# Substitutions in a minibinder against a double zinc ribbon protein

The target is a double zinc ribbon domain-containing protein from Eubacteriales, and the sequence used here may be one domain of it.

Target sequence: MSHFPNIRDQLFHVPSQQVGTALGGCLTSNLVTVRFKKGPVLSIRLAELVPNKNQPCPHCGRQLKPDRDGVCKDCYTVLCPICQECKCTEAKMI

The binder is a helical minibinder of 63 residues.

Starting sequence: PSFVELAVLANDLINAAEANGGRASRLHRRRMERIRRMAQLMSDDNRYWLMMFVMEFEEIINN

Predicted complex (target, then binder):
């Protein structure tokens, strides 16, 4: 993420593919304190997080959500089950 | 108590208030007030985050 989350924002941790809740963090170290749904409270790098929010697929308009649809571990794009595209795939097609 | 322990408790108190129609028991209000007092003893960053929980709780129970 490019901005620090607000408290209680729902987040998706891309490397582990797990959902958590923002409890706070450290701005100088870019760490977010995350309470995971099935686990511990951990300090997670801000760069490894994306908001767990609905967003439209840019190709078909289908509402996507990171925890339901998954996120590409390389480009951090939410995967569309119909289009099956991420930025990595789009770059290759040209 | 650590920052993490206070933040977890604060979040649970807010969840309980939301589930209870925006109302909090006397016990829950006392626990949040303790979190407010403990926040004053913490680092500037930890105090900032804990005060965000306190303000959200107060908004819920007062509106």
């Amino acid at each position: 993420m490019s901005h620090f989350p607000n408290i209680r924002d729902q987040l998706f941790h891309v490397p582990s593919q797990q959902v958590g809740t923002a409890l706070g963090g450290c701005l100088t170290s870019n760490l977010v304190t995350v309470r995971f749904k099935k686990g511990p409270v951990l300090s997670i790098r801000l760069a490894e997080l994306v908001p767990n929010k609905n967003q439209p697929c840019p190709h078909c308009g289908r509402q996507l959500k990171p925890d339901r649809d998954g996120v590409c571990k390389d480009c951090y794009t939410v995967l569309c089950p119909i289009c099956q595209e991420c930025k990595c795939t789009e770059a290759k097609m040209i | 108590p650590s920052f993490v322990e206070l933040a977890v408790l604060a979040n649970d108190l807010i969840n309980a208030a939301e589930a209870n129609g925006g109302r909090a028991s006397r016990l829950h209000r006392r626990r949040m007030e303790r979190i407010r007092r403990m926040a004053q003893l913490m680092s500037d960053d930890n105090r900032y985050w804990l005060m965000m929980f306190v303000m959200e709780f107060e908004e819920i129970i007062n509106n």

The site on the target combines strand residues R8, T21 through C26, T33, R35 and V41 with loop residues F4, P5, I7 and L27. It offers nonpolar side chains, accessible backbone and positively charged arginines. All structures and binding changes here are computed predictions rather than measurements.

In the starting design, helix 1 of the binder lies against target R8, L23, R35 and V41. Helix 3 covers target F4, I7, G24 and G25 and also reaches R8 and L23. Each candidate is made from, and compared with, the best design so far.

## Candidate 1: I14Y+E56F

With I14Y+E56F, predicted affinity for the target falls sharply. Binder I14, on helix 1, rests against target R8, and E56, on helix 3, forms a salt bridge with the same arginine. The candidate has no reliable bound structure. Bulky rings may crowd the arginine while depriving it of a charge partner, but the effects of the two substitutions cannot be separated. Neither is kept.

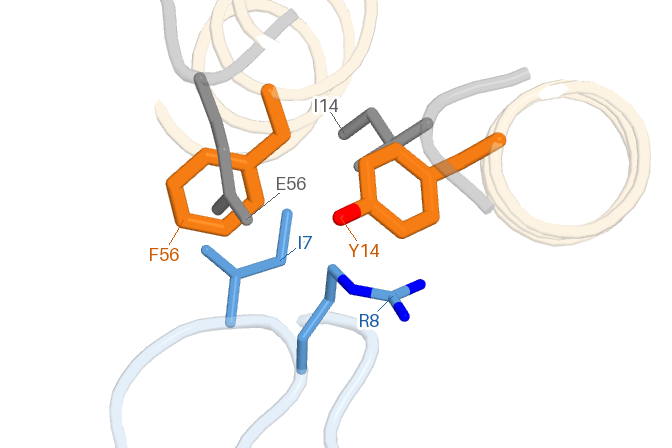
Binder I14Y+E56F beside target I7 and R8, with old side chains in gray, new ones in orange and target residues in blue. In every panel, a dashed line is a polar contact in that particular model; some don't hold up in repeat predictions, and the text doesn't count them.

## Candidate 2: E18A

Consider E18A, which is predicted to weaken binding greatly. On helix 1, binder E18 makes a salt bridge with target R8. Alanine has neither the charge nor the reach for this, and the binder's placement becomes uncertain. Since nothing else is substituted, that charge pair looks important. E18 stays.

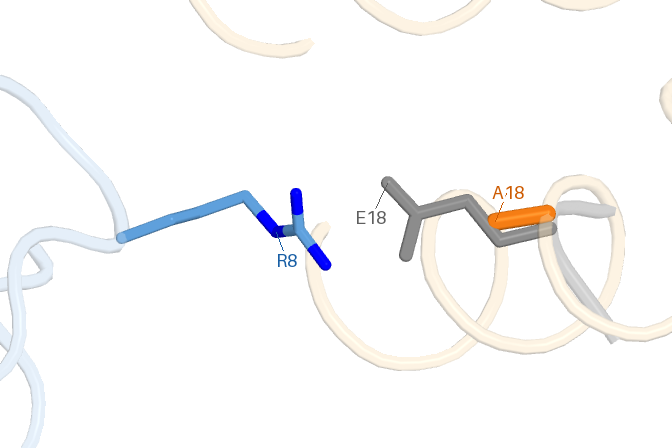
Binder E18A near target R8, with the variant laid onto the earlier design's pose.

## Candidate 3: E18D+F53W

The annotation for E18D+F53W is strongly affinity-reducing, as modelled. Binder E18 pairs with target R8, while F53, on helix 3, nestles among target I7, R8 and L23. No dependable complex emerges for the candidate. Aspartate keeps the charge but may fall short of the arginine, and tryptophan may be too large for the space. Either could explain the loss, and both are dropped.

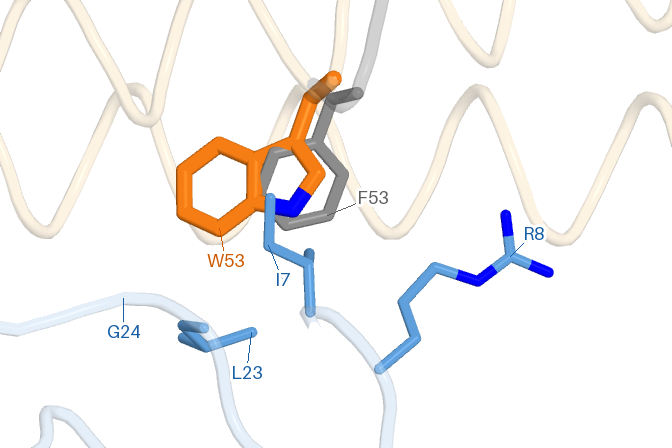
Binder F53W among target I7, R8, L23 and G24.

## Candidate 4: N11Q

Predicted affinity for N11Q shows a steep decline from the best design so far. Binder N11, on helix 1, hydrogen-bonds to target R8 and lies against target L23. Glutamine carries the same amide one carbon farther out. Its contacts cannot be assigned with confidence, but the extra length plausibly fits this spot poorly. The substitution is set aside.

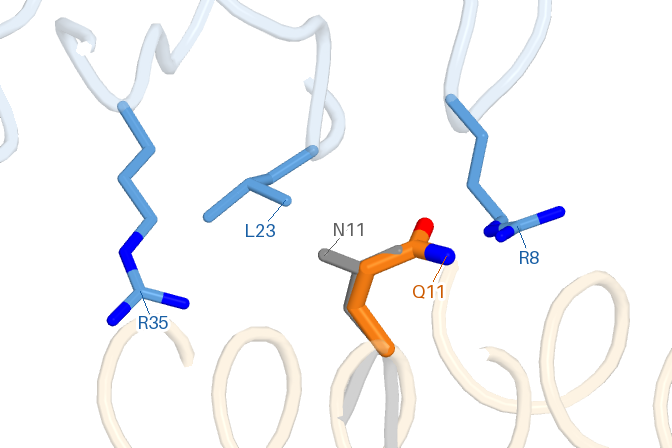
Binder N11Q superimposed on the earlier design's pose, with target R8, L23 and R35.

## Candidate 5: F53R

In the event of F53R, affinity is expected to drop a long way. The ring of binder F53 sits against target I7, R8 and L23, whereas the arginine variant finds no convincing placement. A positive charge is probably unwelcome on a nonpolar patch next to the target's own arginine. F53 is retained.

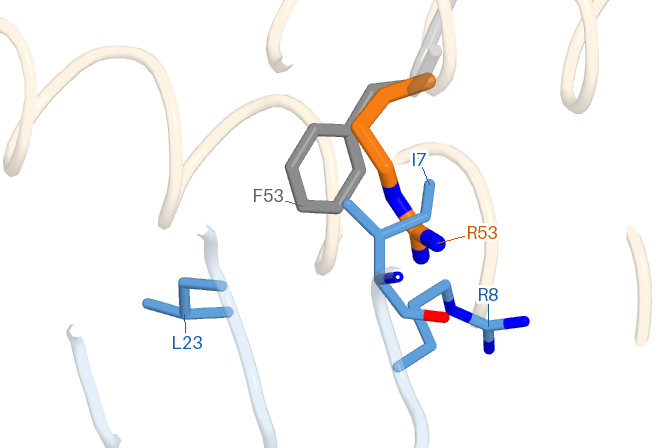
Binder F53R overlaid on the earlier design's pose, beside target I7, R8 and L23.

## Candidate 6: I14Q+F53M

Take I14Q+F53M, which makes computed binding much worse. Binder I14 and F53 both touch target R8, and F53 also covers target I7 and L23. The new arrangement is too uncertain to read. Glutamine makes position 14 polar, and methionine replaces a rigid ring with a flexible chain, so either may loosen the packing around the arginine. Neither goes forward.

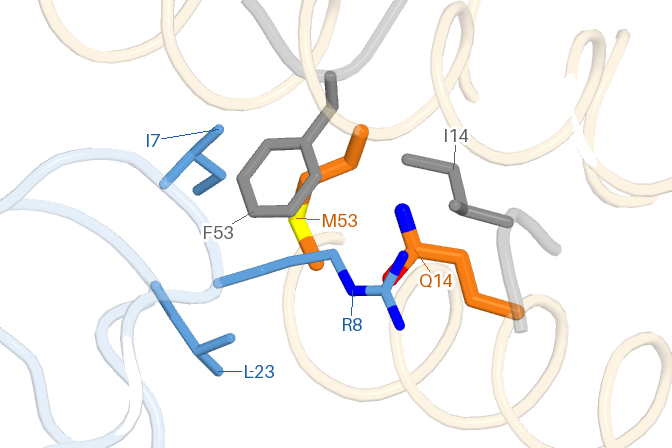
Binder I14Q+F53M with target I7, R8 and L23.

## Candidate 7: V8W+I14E

V8W+I14E is annotated as a large loss of predicted affinity. Binder V8, on helix 1, only grazes target L23, R35 and V41, while I14 leans on target R8. The candidate yields no trustworthy bound position. Tryptophan may overfill the gap at position 8, or glutamate may give up useful nonpolar contact despite its charge complementing arginine. Both are discarded.

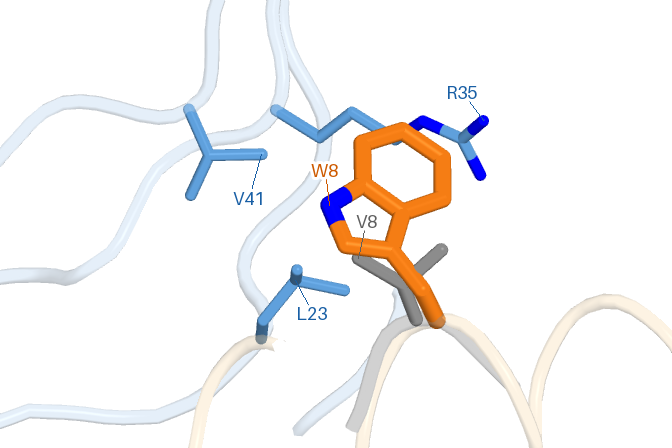
Binder V8W placed on the earlier design's pose, near target L23, R35 and V41.

## Candidate 8: N11A

For N11A, modelled affinity lies far below that of the best design so far. Alanine cannot make the hydrogen bond from binder N11 to target R8, and it offers less surface to target L23. With no clear complex to inspect, a reasonable inference is that it removes the polar contact without supplying packing in exchange. The starting design stays in place.

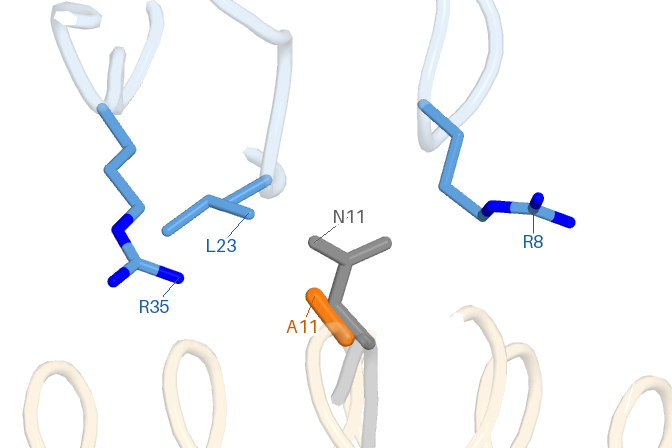
Binder N11A beside target R8, L23 and R35.

## Candidate 9: D45E

With D45E, affinity for the target is predicted to rise substantially. Binder D45, on helix 3, only brushes target C26. E45 settles against that cysteine and hydrogen-bonds to the backbone of target L27. The charge is unchanged, so the gain probably comes from reach: an added methylene brings the carboxylate within range of the backbone. D45E is carried forward in the new best design so far.

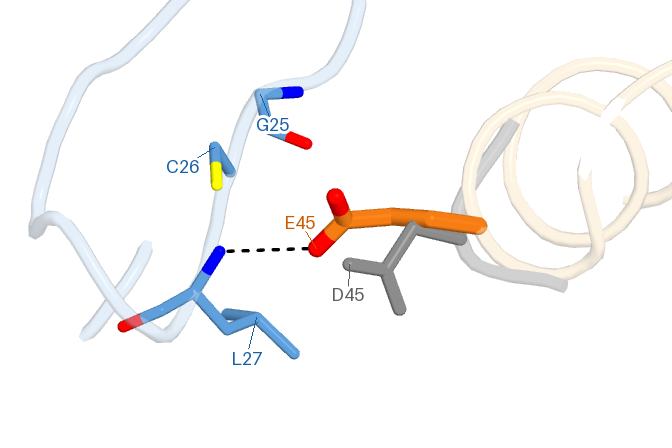
Binder D45E alongside target G25, C26 and L27.

## Candidate 10: N11L+D44P

Consider N11L+D44P, which improves predicted binding. In the best design so far, binder N11 touches target R8 and L23 and hydrogen-bonds to R8. L11 gives up the hydrogen bond, keeps the packing and extends it to target T21. Binder position 44, on helix 3, has no lasting target contact as either aspartate or proline. Elsewhere, binder E56 gains packing against target R8, while binder N15 loses its hydrogen bond to that arginine and F53 its packing there.

Leucine may fill the space better, and proline may steady the beginning of its helix, but neither can be credited alone. Both join D45E in the best design so far.

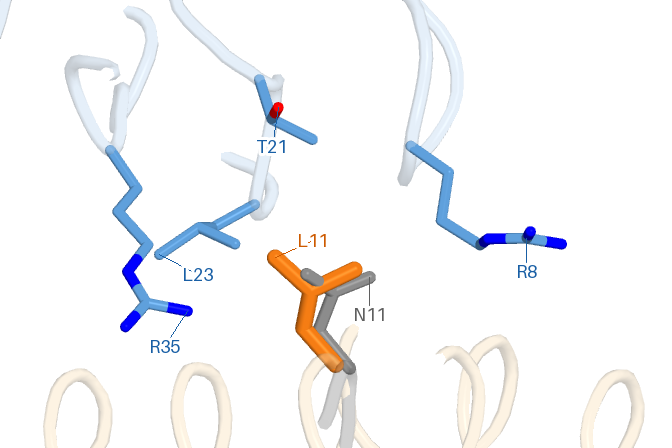
Binder N11L among target R8, T21, L23 and R35.

## Candidate 11: F53H

The prediction for F53H is roughly affinity-neutral. Like F53, binder H53 lies against target I7 and L23, and it adds a hydrogen bond to the L23 backbone. Binder N15 also regains its hydrogen bond to target R8. A flat ring of similar size seems to preserve the fit, though the contacts do not explain why the added bonds bring no gain. The design keeps F53.

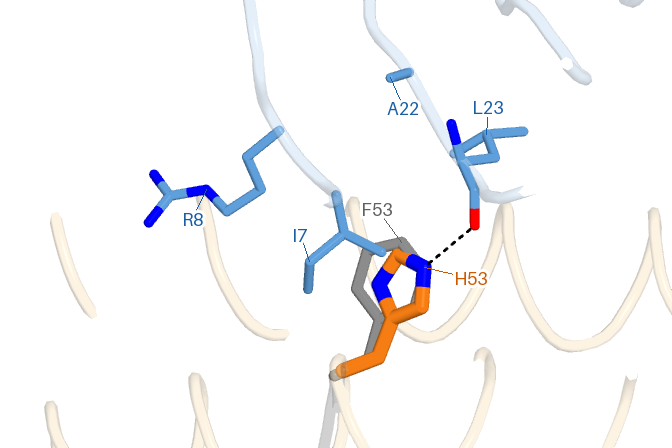
Binder F53H with target I7, R8, A22 and L23.

## Candidate 12: F53L

Computed affinity for F53L marks a large decline from the best design so far. Binder F53 covers target I7 and L23, but the leucine variant cannot be positioned reliably. Set beside the histidine result, this suggests that nonpolar character is not enough here and that a flat aromatic face matters. Leucine is not adopted.

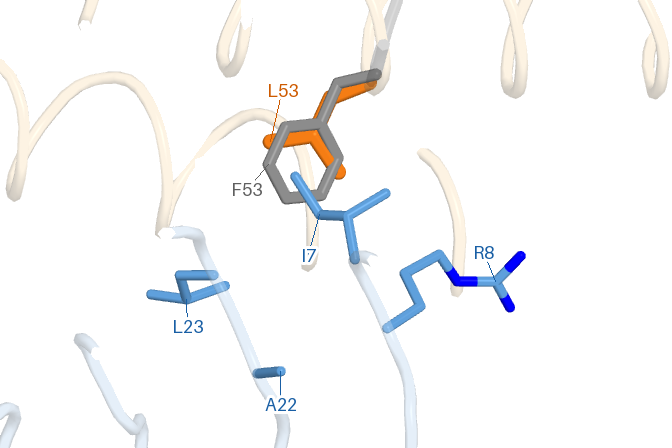
Binder F53L with target I7, R8, A22 and L23.

## Candidate 13: A7I+L11Y

Given A7I+L11Y, affinity is expected to decrease markedly. Binder A7 and L11, a turn apart on helix 1, both touch target L23, and L11 also meets target R8 and T21. The candidate's binding geometry is unresolved. Enlarging both side chains may push the helix away from the target strands, although either alone could be responsible. Both are left behind.

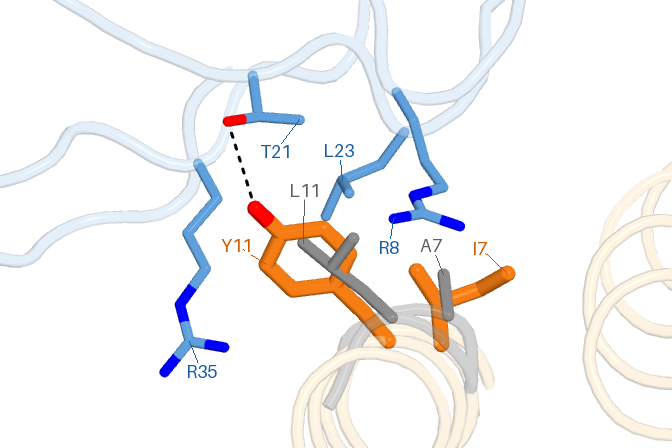
Binder A7I+L11Y facing target R8, T21, L23 and R35.

## Candidate 14: D12N+E18K

Take D12N+E18K, which greatly worsens modelled binding. On helix 1, binder D12 forms a salt bridge with target R35, as E18 does with target R8. The substitutions neutralize the first acid and reverse the charge of the second, and no credible complex results. Repulsion between lysine and target R8 would fit the loss with E18A, though this candidate alone cannot apportion the effect. The pair is not kept.

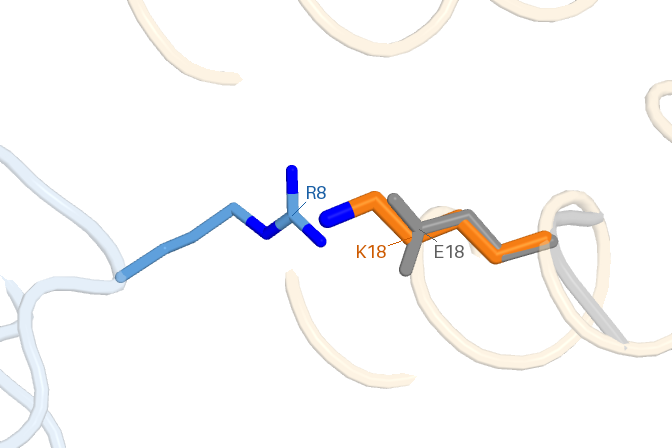
Binder E18K near target R8, with the variant superimposed on the earlier design's pose.

## Candidate 15: M52I+E56D

The computed annotation for M52I+E56D is strongly affinity-reducing. On helix 3, binder I52 still touches target I7, as M52 does. Binder D56 keeps the salt bridge to target R8 but lacks the packing that E56 provides, and binder L11 also loses its contact with that arginine. A charge pair may therefore be insufficient without close packing around it, although the branched isoleucine could contribute too. M52 and E56 remain.

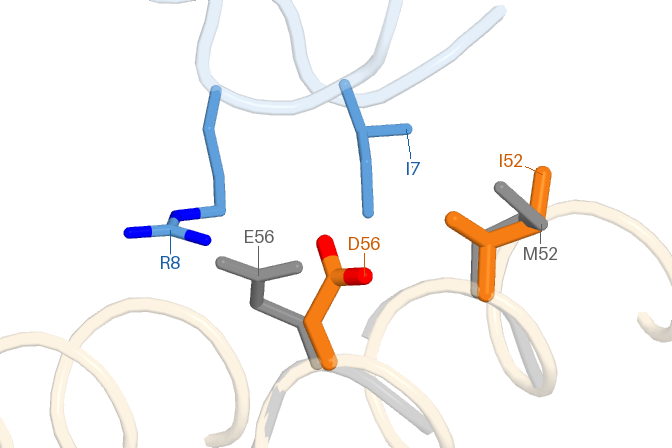
Binder M52I+E56D beside target I7 and R8.

## Candidate 16: W49S

For W49S, predicted affinity drops far below the best design so far. Binder W49, on helix 3, spreads over target F4, I7, G24 and G25 and hydrogen-bonds to the G25 backbone. S49 merely skims target I7, L23, G24 and G25. Binder L11 loses contact with target L23, while binder F53 picks up target R8. Glycines leave the backbone exposed, and serine is probably much too small to cover it. W49 stays.

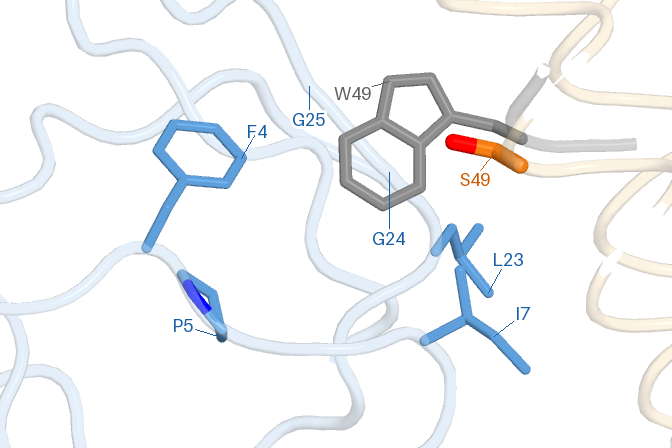
Binder W49S over target F4, P5, I7, L23, G24 and G25.

## Candidate 17: W49L

In the event of W49L, a large decrease in affinity is predicted. Of the target surface under binder W49, leucine retains only G24, and the hydrogen bond to target G25 disappears. Binder L11 also parts from target L23, and binder E45 from target C26 and L27. These wider losses suggest that tryptophan helps seat both helices in a way that a smaller nonpolar residue does not. W49 is again retained.

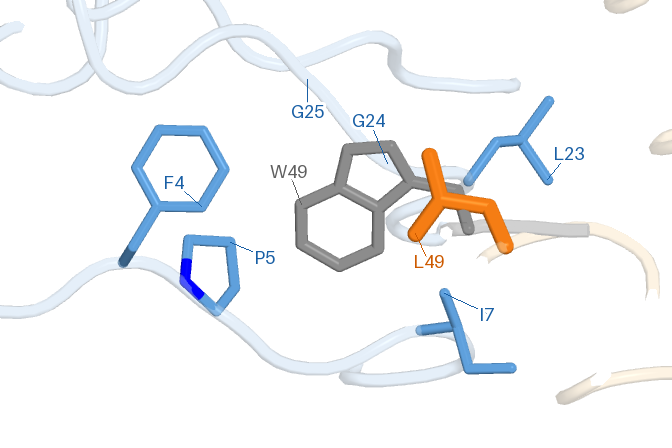
Binder W49L over target F4, P5, I7, L23, G24 and G25.

## Candidate 18: L11F+E45D

Consider L11F+E45D, which is expected to bind much more weakly. Binder L11 fits against target R8, T21 and L23, and E45 reaches target C26 and the L27 backbone. The replacements have no well-defined bound arrangement. E45D undoes the favorable substitution of candidate 9, so it likely contributes. Phenylalanine may also crowd position 11, but its effect is not isolated. Neither is taken forward.

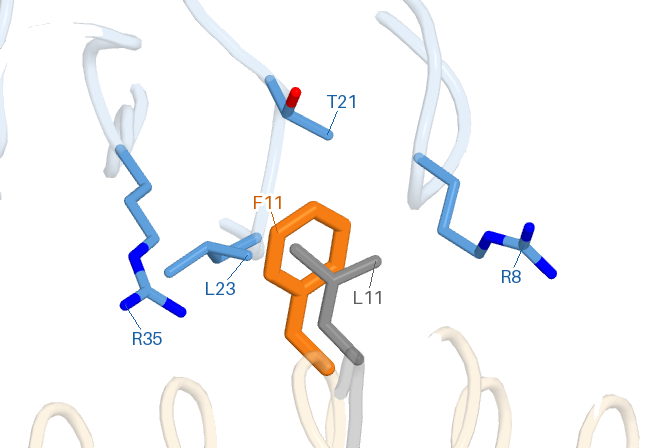
Binder L11F among target R8, T21, L23 and R35.

## Candidate 19: D12N

D12N is annotated as about neutral for predicted affinity. The salt bridge from binder D12 to target R35 becomes a hydrogen bond from N12, so an uncharged polar partner appears sufficient here. This points to E18K as the likelier cause of the loss in candidate 14. With no clear gain, D12 stays.

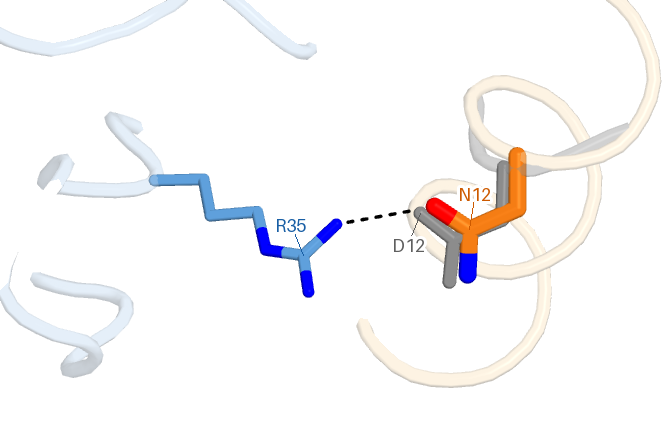
Binder D12N beside target R35.

## The best design overall

The best design is candidate 10, which carries N11L+D44P+D45E relative to the start. It is predicted to bind far better than the starting design, and its interface is modelled with confidence.

Final sequence: PSFVELAVLALDLINAAEANGGRASRLHRRRMERIRRMAQLMSPENRYWLMMFVMEFEEIINN

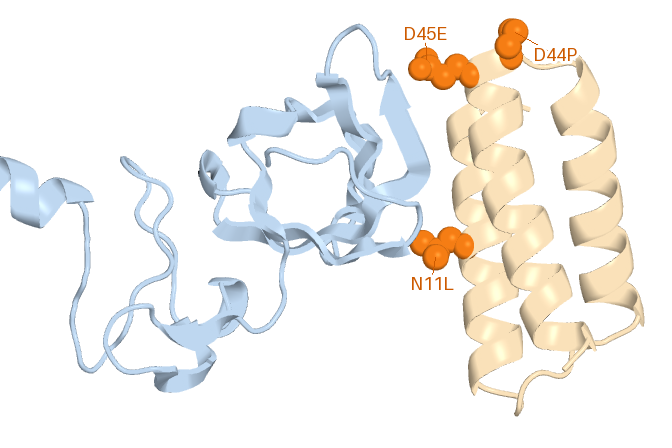
The whole final complex, with the target in pale blue, the binder in pale orange and the substituted binder side chains L11, P44 and E45 as orange spheres.

## What this target wants from a binder

The predictions favor a binder that surrounds target R8 with both negative charge and close packing. Glutamates at binder positions 18 and 56 supply the salt bridges, while L11, I14 and E56 lie against the arginine. At position 11, leucine appears in the best design, though only ever together with P44. Alanine and glutamine fare poorly there, as do the paired substitutions that introduce an aromatic ring. Target R35 seems less demanding, accepting aspartate or asparagine at binder position 12. Small nonpolar residues at binder positions 4, 7 and 8 complete this face of helix 1.

On helix 3, the predictions favor tryptophan at 49 to cover the target's glycines and bond to their backbone. They also favor a modest flat ring at 53, phenylalanine or histidine, against target I7 and L23, with binder M52 alongside. Glutamate at 45, long enough to reach the backbone of target L27, gives the clearest predicted gain from a single substitution.

The changes to avoid are removing the acid at binder position 18, shrinking W49, and putting leucine or arginine at 53. Conservative swaps also call for care: every candidate that shortens an interface glutamate to aspartate has much lower predicted affinity, although only at position 45 is that difference isolated.